# Side-chain replacements in a minibinder for a Roadblock/LAMTOR2 protein

The target is a Roadblock/LAMTOR2 domain-containing protein from Desulforapulum autotrophicum.

Target sequence: MMDWVLSICSAMGRVKGVDQYILVDSRGNILAHQMEKPESISPLVHSCGRRLSALGGENFIHAVFLRKNNRNLLIFPVGIYHLGVIKQAGMENAQVADAVMECLNRHSAKGA

Starting binder sequence: MKLRRRRRKYLFLEMEFDGGIEVELFFTYEVDEEEEEEEEELAKLLSPEERRKIEKVMLEMAKDVLKNF

This is the structural model for those sequences.
Amino acid sequence: MMDWVLSICSAMGRVKGVDQYILVDSRGNILAHQMEKPESISPLVHSCGRRLSALGGENFIHAVFLRKNNRNLLIFPVGIYHLGVIKQAGMENAQVADAVMECLNRHSAKGA
Amino acid sequence: MKLRRRRRKYLFLEMEFDGGIEVELFFTYEVDEEEEEEEEELAKLLSPEERRKIEKVMLEMAKDVLKNF
Repeated sequence: MMDWVLSICSAMGRVKGVDQYILVDSRGNILAHQMEKPESISPLVHSCGRRLSALGGENFIHAVFLRKNNRNLLIFPVGIYHLGVIKQAGMENAQVADAVMECLNRHSAKGA
Repeated sequence: MKLRRRRRKYLFLEMEFDGGIEVELFFTYEVDEEEEEEEEELAKLLSPEERRKIEKVMLEMAKDVLKNF
């Protein structure tokens, strides 16, 4: 568990289009982050992440994009955890989502 | 025996809410190359009950955004 979390965090800072990130566990605790105000974002990642996981069982749902004004938050399921990403300005949501999912797949232990 | 090329396609289901809130779900699915017309609408892939469930959850996400974002 710790090793793959460290692997994800090391890689996520280098993913093109990722400005900030936060990894939240199933109880809402912050496992790792590179974010200015992680405590203000972690509740949203947790609540919306749980809703996303409830929809996305064996369905094809891979992420949710949340926007309010100029703020964008992308949320991805990572096993039982959730990754929140603030994308760089000027990047397309789909581009960043592809890059993030490729990163997550590369660092999965057994292709979960 | 069949030889097929499969592609991943991307589909978005987007809803806008009061207060400038947008919620957008990102989907992938596989299609055969001969069936490339399937990137248009998520609604064609979902039953009415599935659509209502998803839309209800997206509304709840929008409420979470209003409170926390």

However plausible they look, all structures and binding effects here are computed, not measured.

## E to D at position 24, V to W at position 57, D to L at position 64

Together, these binder replacements are inferior to the starting design by the score. On the second strand, D24 keeps the backbone hydrogen bond to target F65. In the helix, W57 extends valine's contacts with target R51 and L55 to L52 and V64, and hydrogen-bonds to the R51 backbone. L64, however, gives up aspartate's hydrogen bond to target S47 and salt bridge to R51. That loss may outweigh the added packing, though no replacement is isolated.

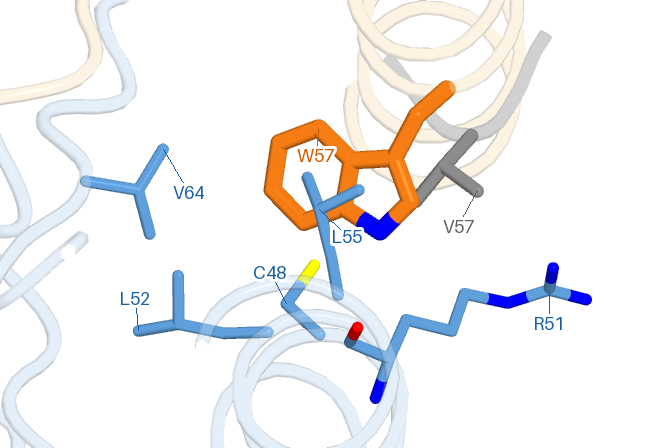
V to W at position 57 near target R51, L52, L55 and V64, with the old side chain gray, the new one orange and target residues blue. Dashes in these pictures mark polar contacts in a single prediction; the text goes by what most predictions agree on, which may be fewer bonds.

## T to I at position 28

This replacement is computed to be favorable and becomes the running best. Threonine, on the binder's second strand, hydrogen-bonds to target H62 and the F60 backbone, whereas isoleucine only grazes F60, A63 and M101. A nonpolar side chain may suit those neighbors, but the sparse contacts do not explain the gain.

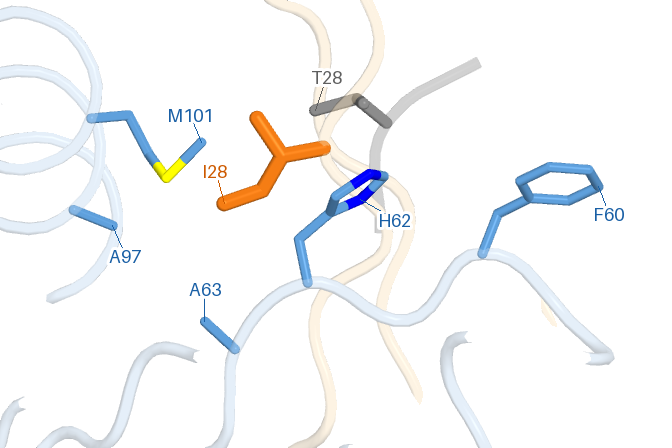
T to I at position 28, with target F60, H62, A63 and M101.

## R to Y at position 8, G to W at position 20, I to S at position 28

The score places this candidate below the running best. On the binder's first strand, R8 forms a salt bridge with target D98 and lies against M101 and E102; tyrosine makes no lasting contact. Loop residue W20 gains backbone hydrogen bonds to target N69, and S28 recovers the bonds threonine made. Added hydrogen bonds evidently do not guarantee a better prediction.

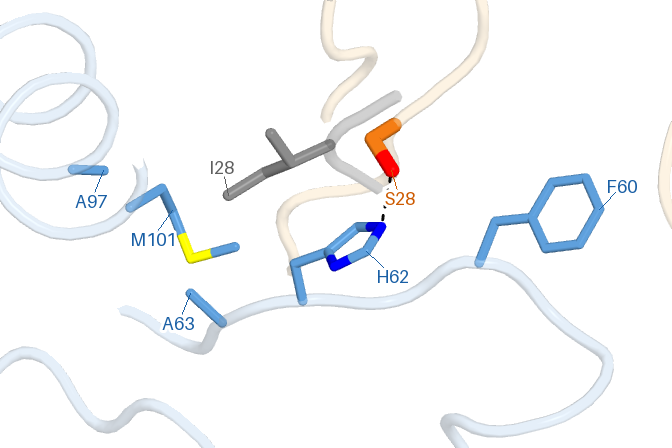
I to S at position 28, with target F60, H62, A63 and M101.

## E to T at position 24

The computed effect is neutral, and the running best stands. Threonine loses glutamate's hydrogen bond to target N93 but preserves the backbone pairing and packing with F65, which seem to be what matters at this strand position.

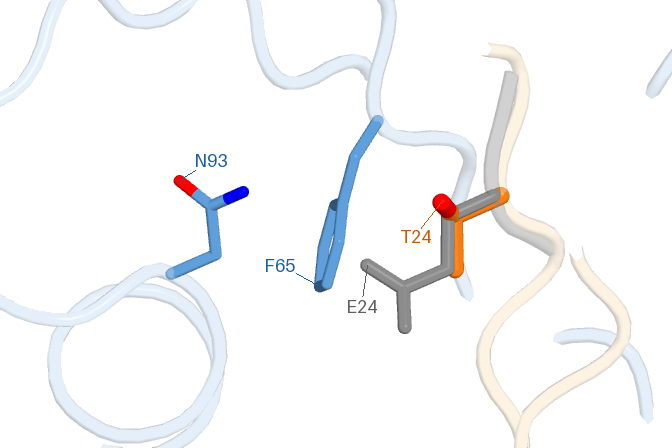
E to T at position 24, with target F65 and N93.

## M to L at position 61

Leucine is inferior by the score, so methionine stays. From the binder's helix, M61 reaches target C48, R51 and L52, while leucine touches only the first two. The longer, unbranched side chain probably fits this groove better.

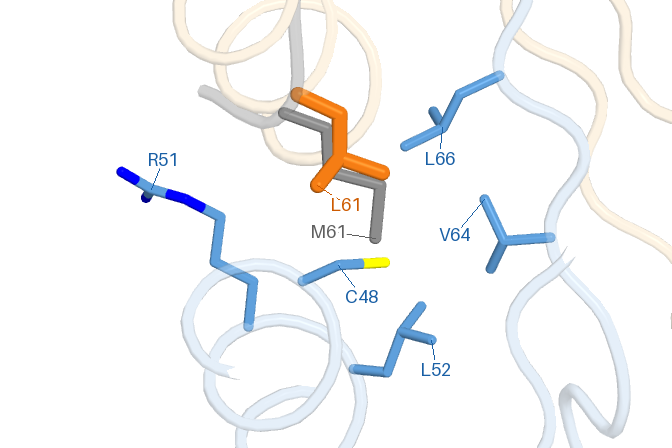
M to L at position 61, with target C48, R51 and L52.

## F to L at position 26

By the score this candidate is superior, and it becomes the running best. Both side chains pack against target A63 and F65, but leucine trades N93 for nonpolar M101, and its backbone bonds to H62 as well as A63. Binder Y10 gains contact with target M101, and binder F12 with target F65 and A94, although binder R8 loses its salt bridge. The smaller residue may let the two binder strands settle more closely onto this hydrophobic patch.

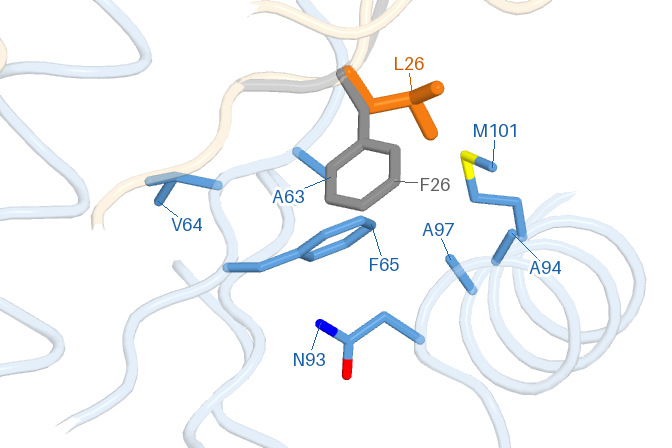
F to L at position 26, with target A63, F65, N93 and M101.

## E to L at position 22, L to I at position 46, F to L at position 69

The combination is computed to be unfavorable and is set aside. On the second strand, L22 keeps its backbone bond to target R67 but cannot form the salt bridge. Loop position 46 only brushes target N59 with either residue. At the binder's C terminus, leucine retains target L44 and K68 but loses phenylalanine's packing against I41, R71, N72 and L73. Either the lost charge pair or the reduced packing could be responsible.

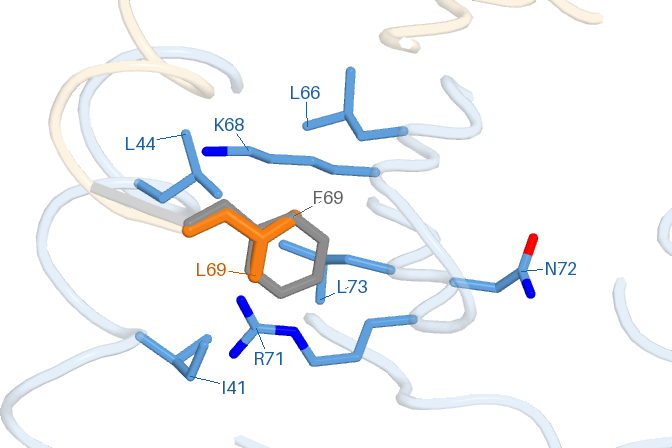
F to L at position 69, with target I41, L44, K68, R71 and L73.

## V to A at position 31

The score is essentially unchanged, and valine is retained. Neither residue makes lasting contact with the target from this part of the binder's second strand, which fits the indifference.

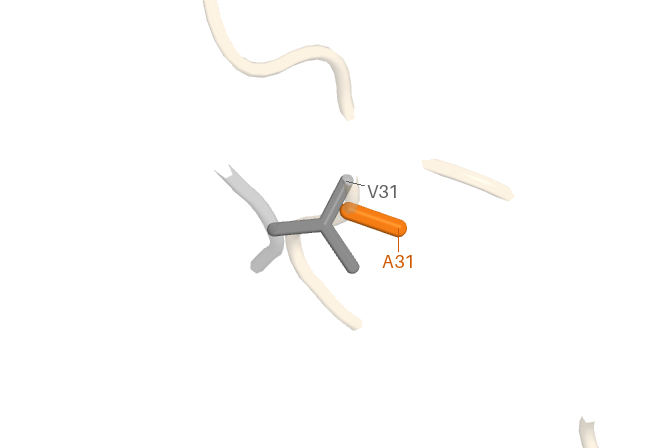
V to A at position 31, with no target residue near enough to draw.

## E to I at position 22, I to E at position 28, L to F at position 46

These replacements prove inferior by the score. I22 loses the salt bridge to target R67, and F46 has no stable target contact. In the running best, I28 now bonds to the target F60 backbone and packs against H62 and M101; glutamate adds a hydrogen bond to H62 but loses M101. The result is consistent with a preference for an acid at 22 and a nonpolar residue at 28, without establishing either.

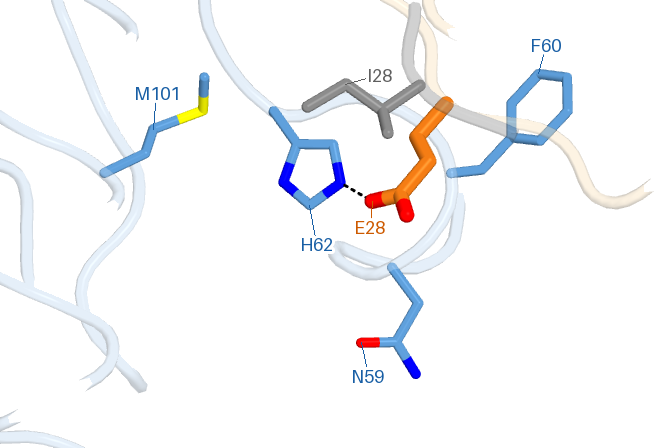
I to E at position 28, with target F60, H62 and M101.

## L to H at position 26

Histidine is computed to be unfavorable, so leucine remains. The backbone bonds to target H62 and A63 survive, but the side chain keeps only F65, losing A63 and M101. Binder Y10 and I28 also lose M101. A polar ring seems a poor match for this patch, where leucine also outscores the aromatic phenylalanine.

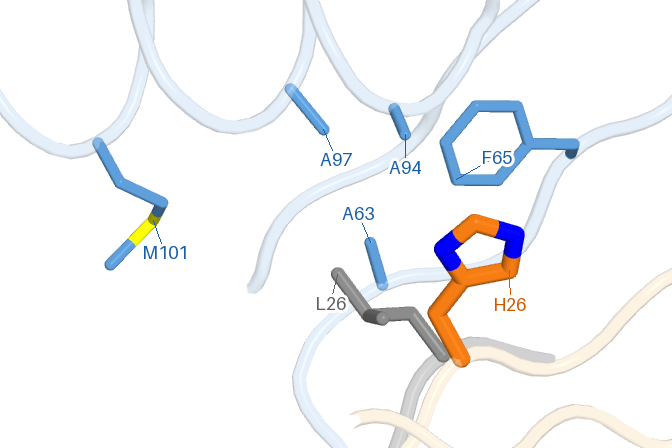
L to H at position 26, with target A63, F65 and M101.

## G to T at position 20

This candidate is inferior to the running best by the score. Both loop residues make a backbone hydrogen bond with target N69, so the local contacts offer no explanation. Glycine may allow a turn that threonine strains, which would fit neighboring binder I21 losing contact with target K68.

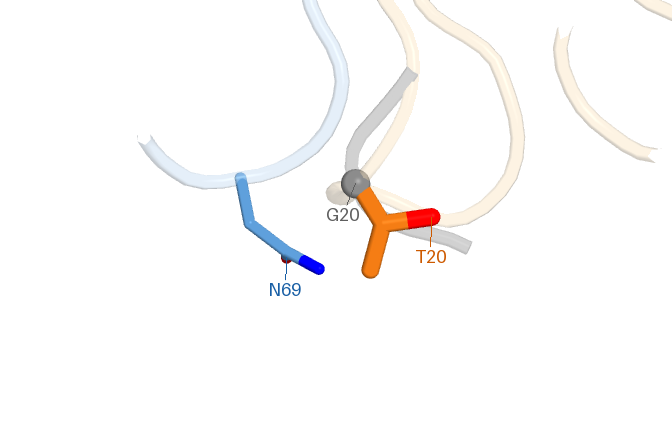
G to T at position 20, with target N69.

## I to R at position 21

The computed effect is strongly unfavorable, and isoleucine is kept. Near the start of the binder's second strand, I21 rests against target K68, whereas arginine finds no lasting partner. The binder shifts on the target, and binder G20 loses its bond to target N69. A positive charge near target K68 may be repelled, or the strand may need isoleucine's shape.

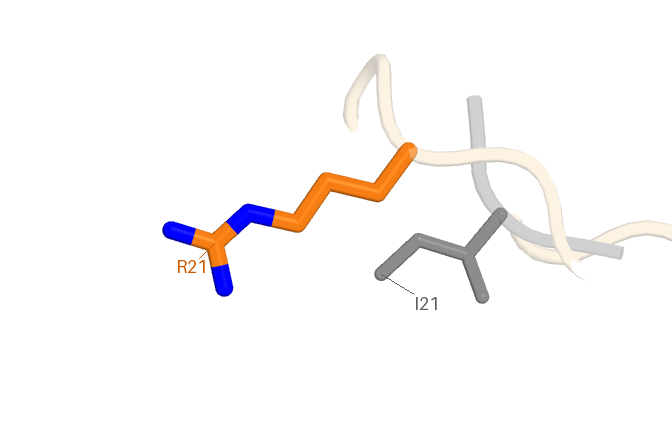
I to R at position 21, with the old binder laid onto the new pose and no target residue near enough to draw.

## F to V at position 69

Valine is far inferior by the score and is not carried forward. Binder F69 packs against target I41, L44, K68, R71, N72 and L73, and its backbone bonds to R71. Valine keeps only the K68 contact. The terminal residue appears to be an anchor that needs bulk to fill its pocket.

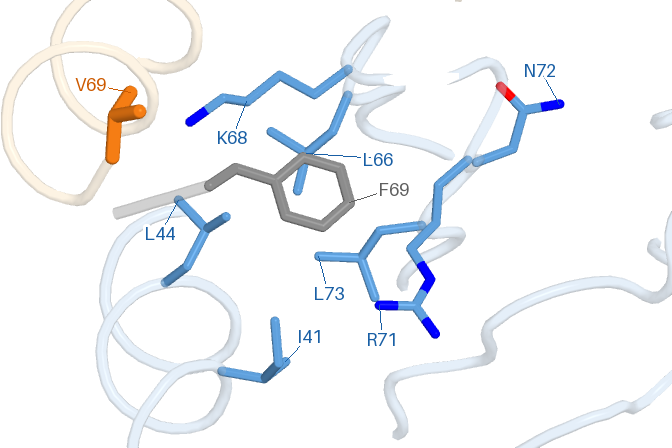
F to V at position 69, with target I41, L44, K68, R71 and L73.

## G to R at position 19

The score barely moves, leaving the running best in place. Either residue only skims target K68 and N69, so this binder loop position seems more tolerant than position 20.

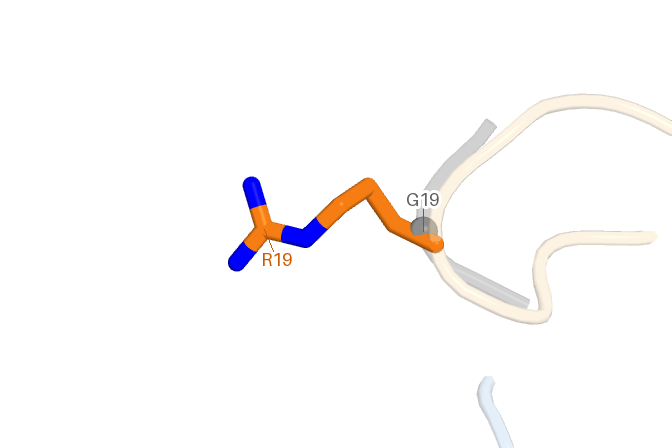
G to R at position 19, with no target residue near enough to draw.

## Y to D at position 10

This replacement is computed to be unfavorable and is dropped. From the binder's first strand, Y10 hydrogen-bonds to target D98 and packs against D98 and M101. Aspartate holds neither contact, probably because it is short and shares the charge of D98. Binder R8 regains its salt bridge to target D98, apparently without making up the loss.

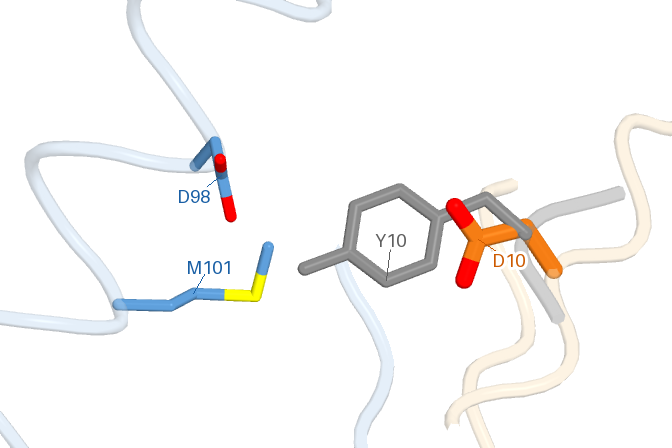
Y to D at position 10, with target D98 and M101.

## E to T at position 24, N to L at position 68, F to W at position 69

The combination is superior by the score and becomes the running best. T24 preserves the contacts with target F65. At the end of the binder's helix, L68 adds target P43 to asparagine's contact with L44. W69 keeps all of phenylalanine's partners and adds target L66, R67 and a backbone bond to K68. Since T24 alone is neutral in an earlier candidate, the gain probably comes from fuller packing at 68, 69 or both.

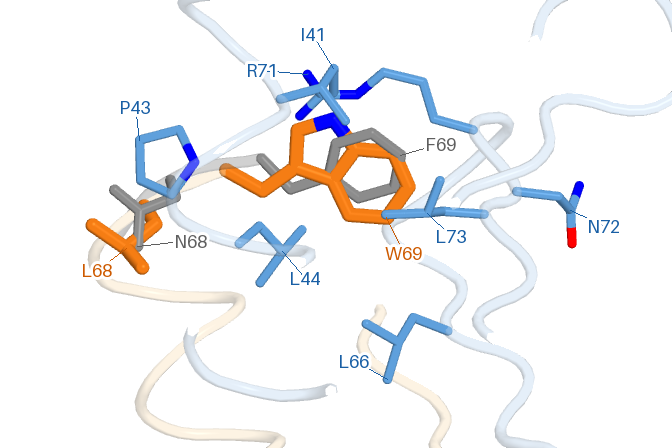
F to W at position 69 and N to L at position 68, with target I41, P43, L44, L66, R71 and L73.

## What the predictions favor

The best design overall carries T24, L26, I28, L68 and W69. It is far superior to the start by the score, and its interface is predicted with confidence.

Final binder sequence: MKLRRRRRKYLFLEMEFDGGIEVTLLFIYEVDEEEEEEEEELAKLLSPEERRKIEKVMLEMAKDVLKLW

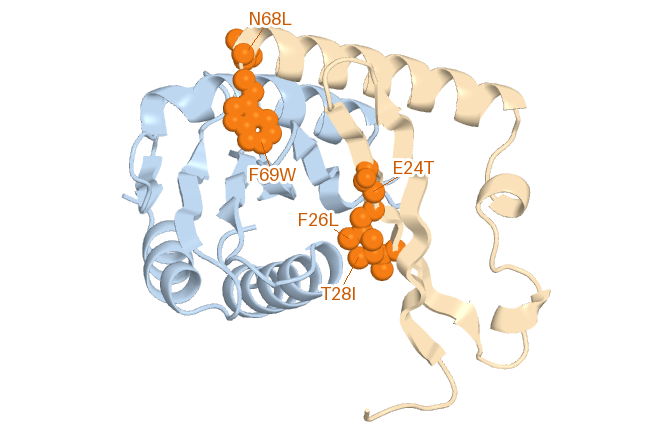
The whole final complex, with the target pale blue, the binder pale orange and side chains that differ from the start as orange spheres.

The predictions favor a binder that pairs backbone to backbone with the target, through positions 20, 22, 24, 26 and 28, from target N69 back to F60. Leucine at 26 and isoleucine at 28, joined by Y10 and F12, cover the patch around target F65 and M101, with Y10 also bonding to D98. Position 24 accepts glutamate or threonine, and positions 19 and 31 tolerate the changes tried.

In the binder's helix, the models favor methionine at 61 to reach target L52, followed by a large aromatic residue at terminal position 69 for the pocket around target I41, L44 and L73. Leucine at 68 may help. Binder E22 and D64 pair with target R67 and R51 and seem worth keeping, though neither is tested alone.

The computed results argue most strongly against a small side chain at binder position 69 and arginine at 21. They also disfavor aspartate at 10, threonine in place of glycine at 20, histidine at 26 and leucine at 61.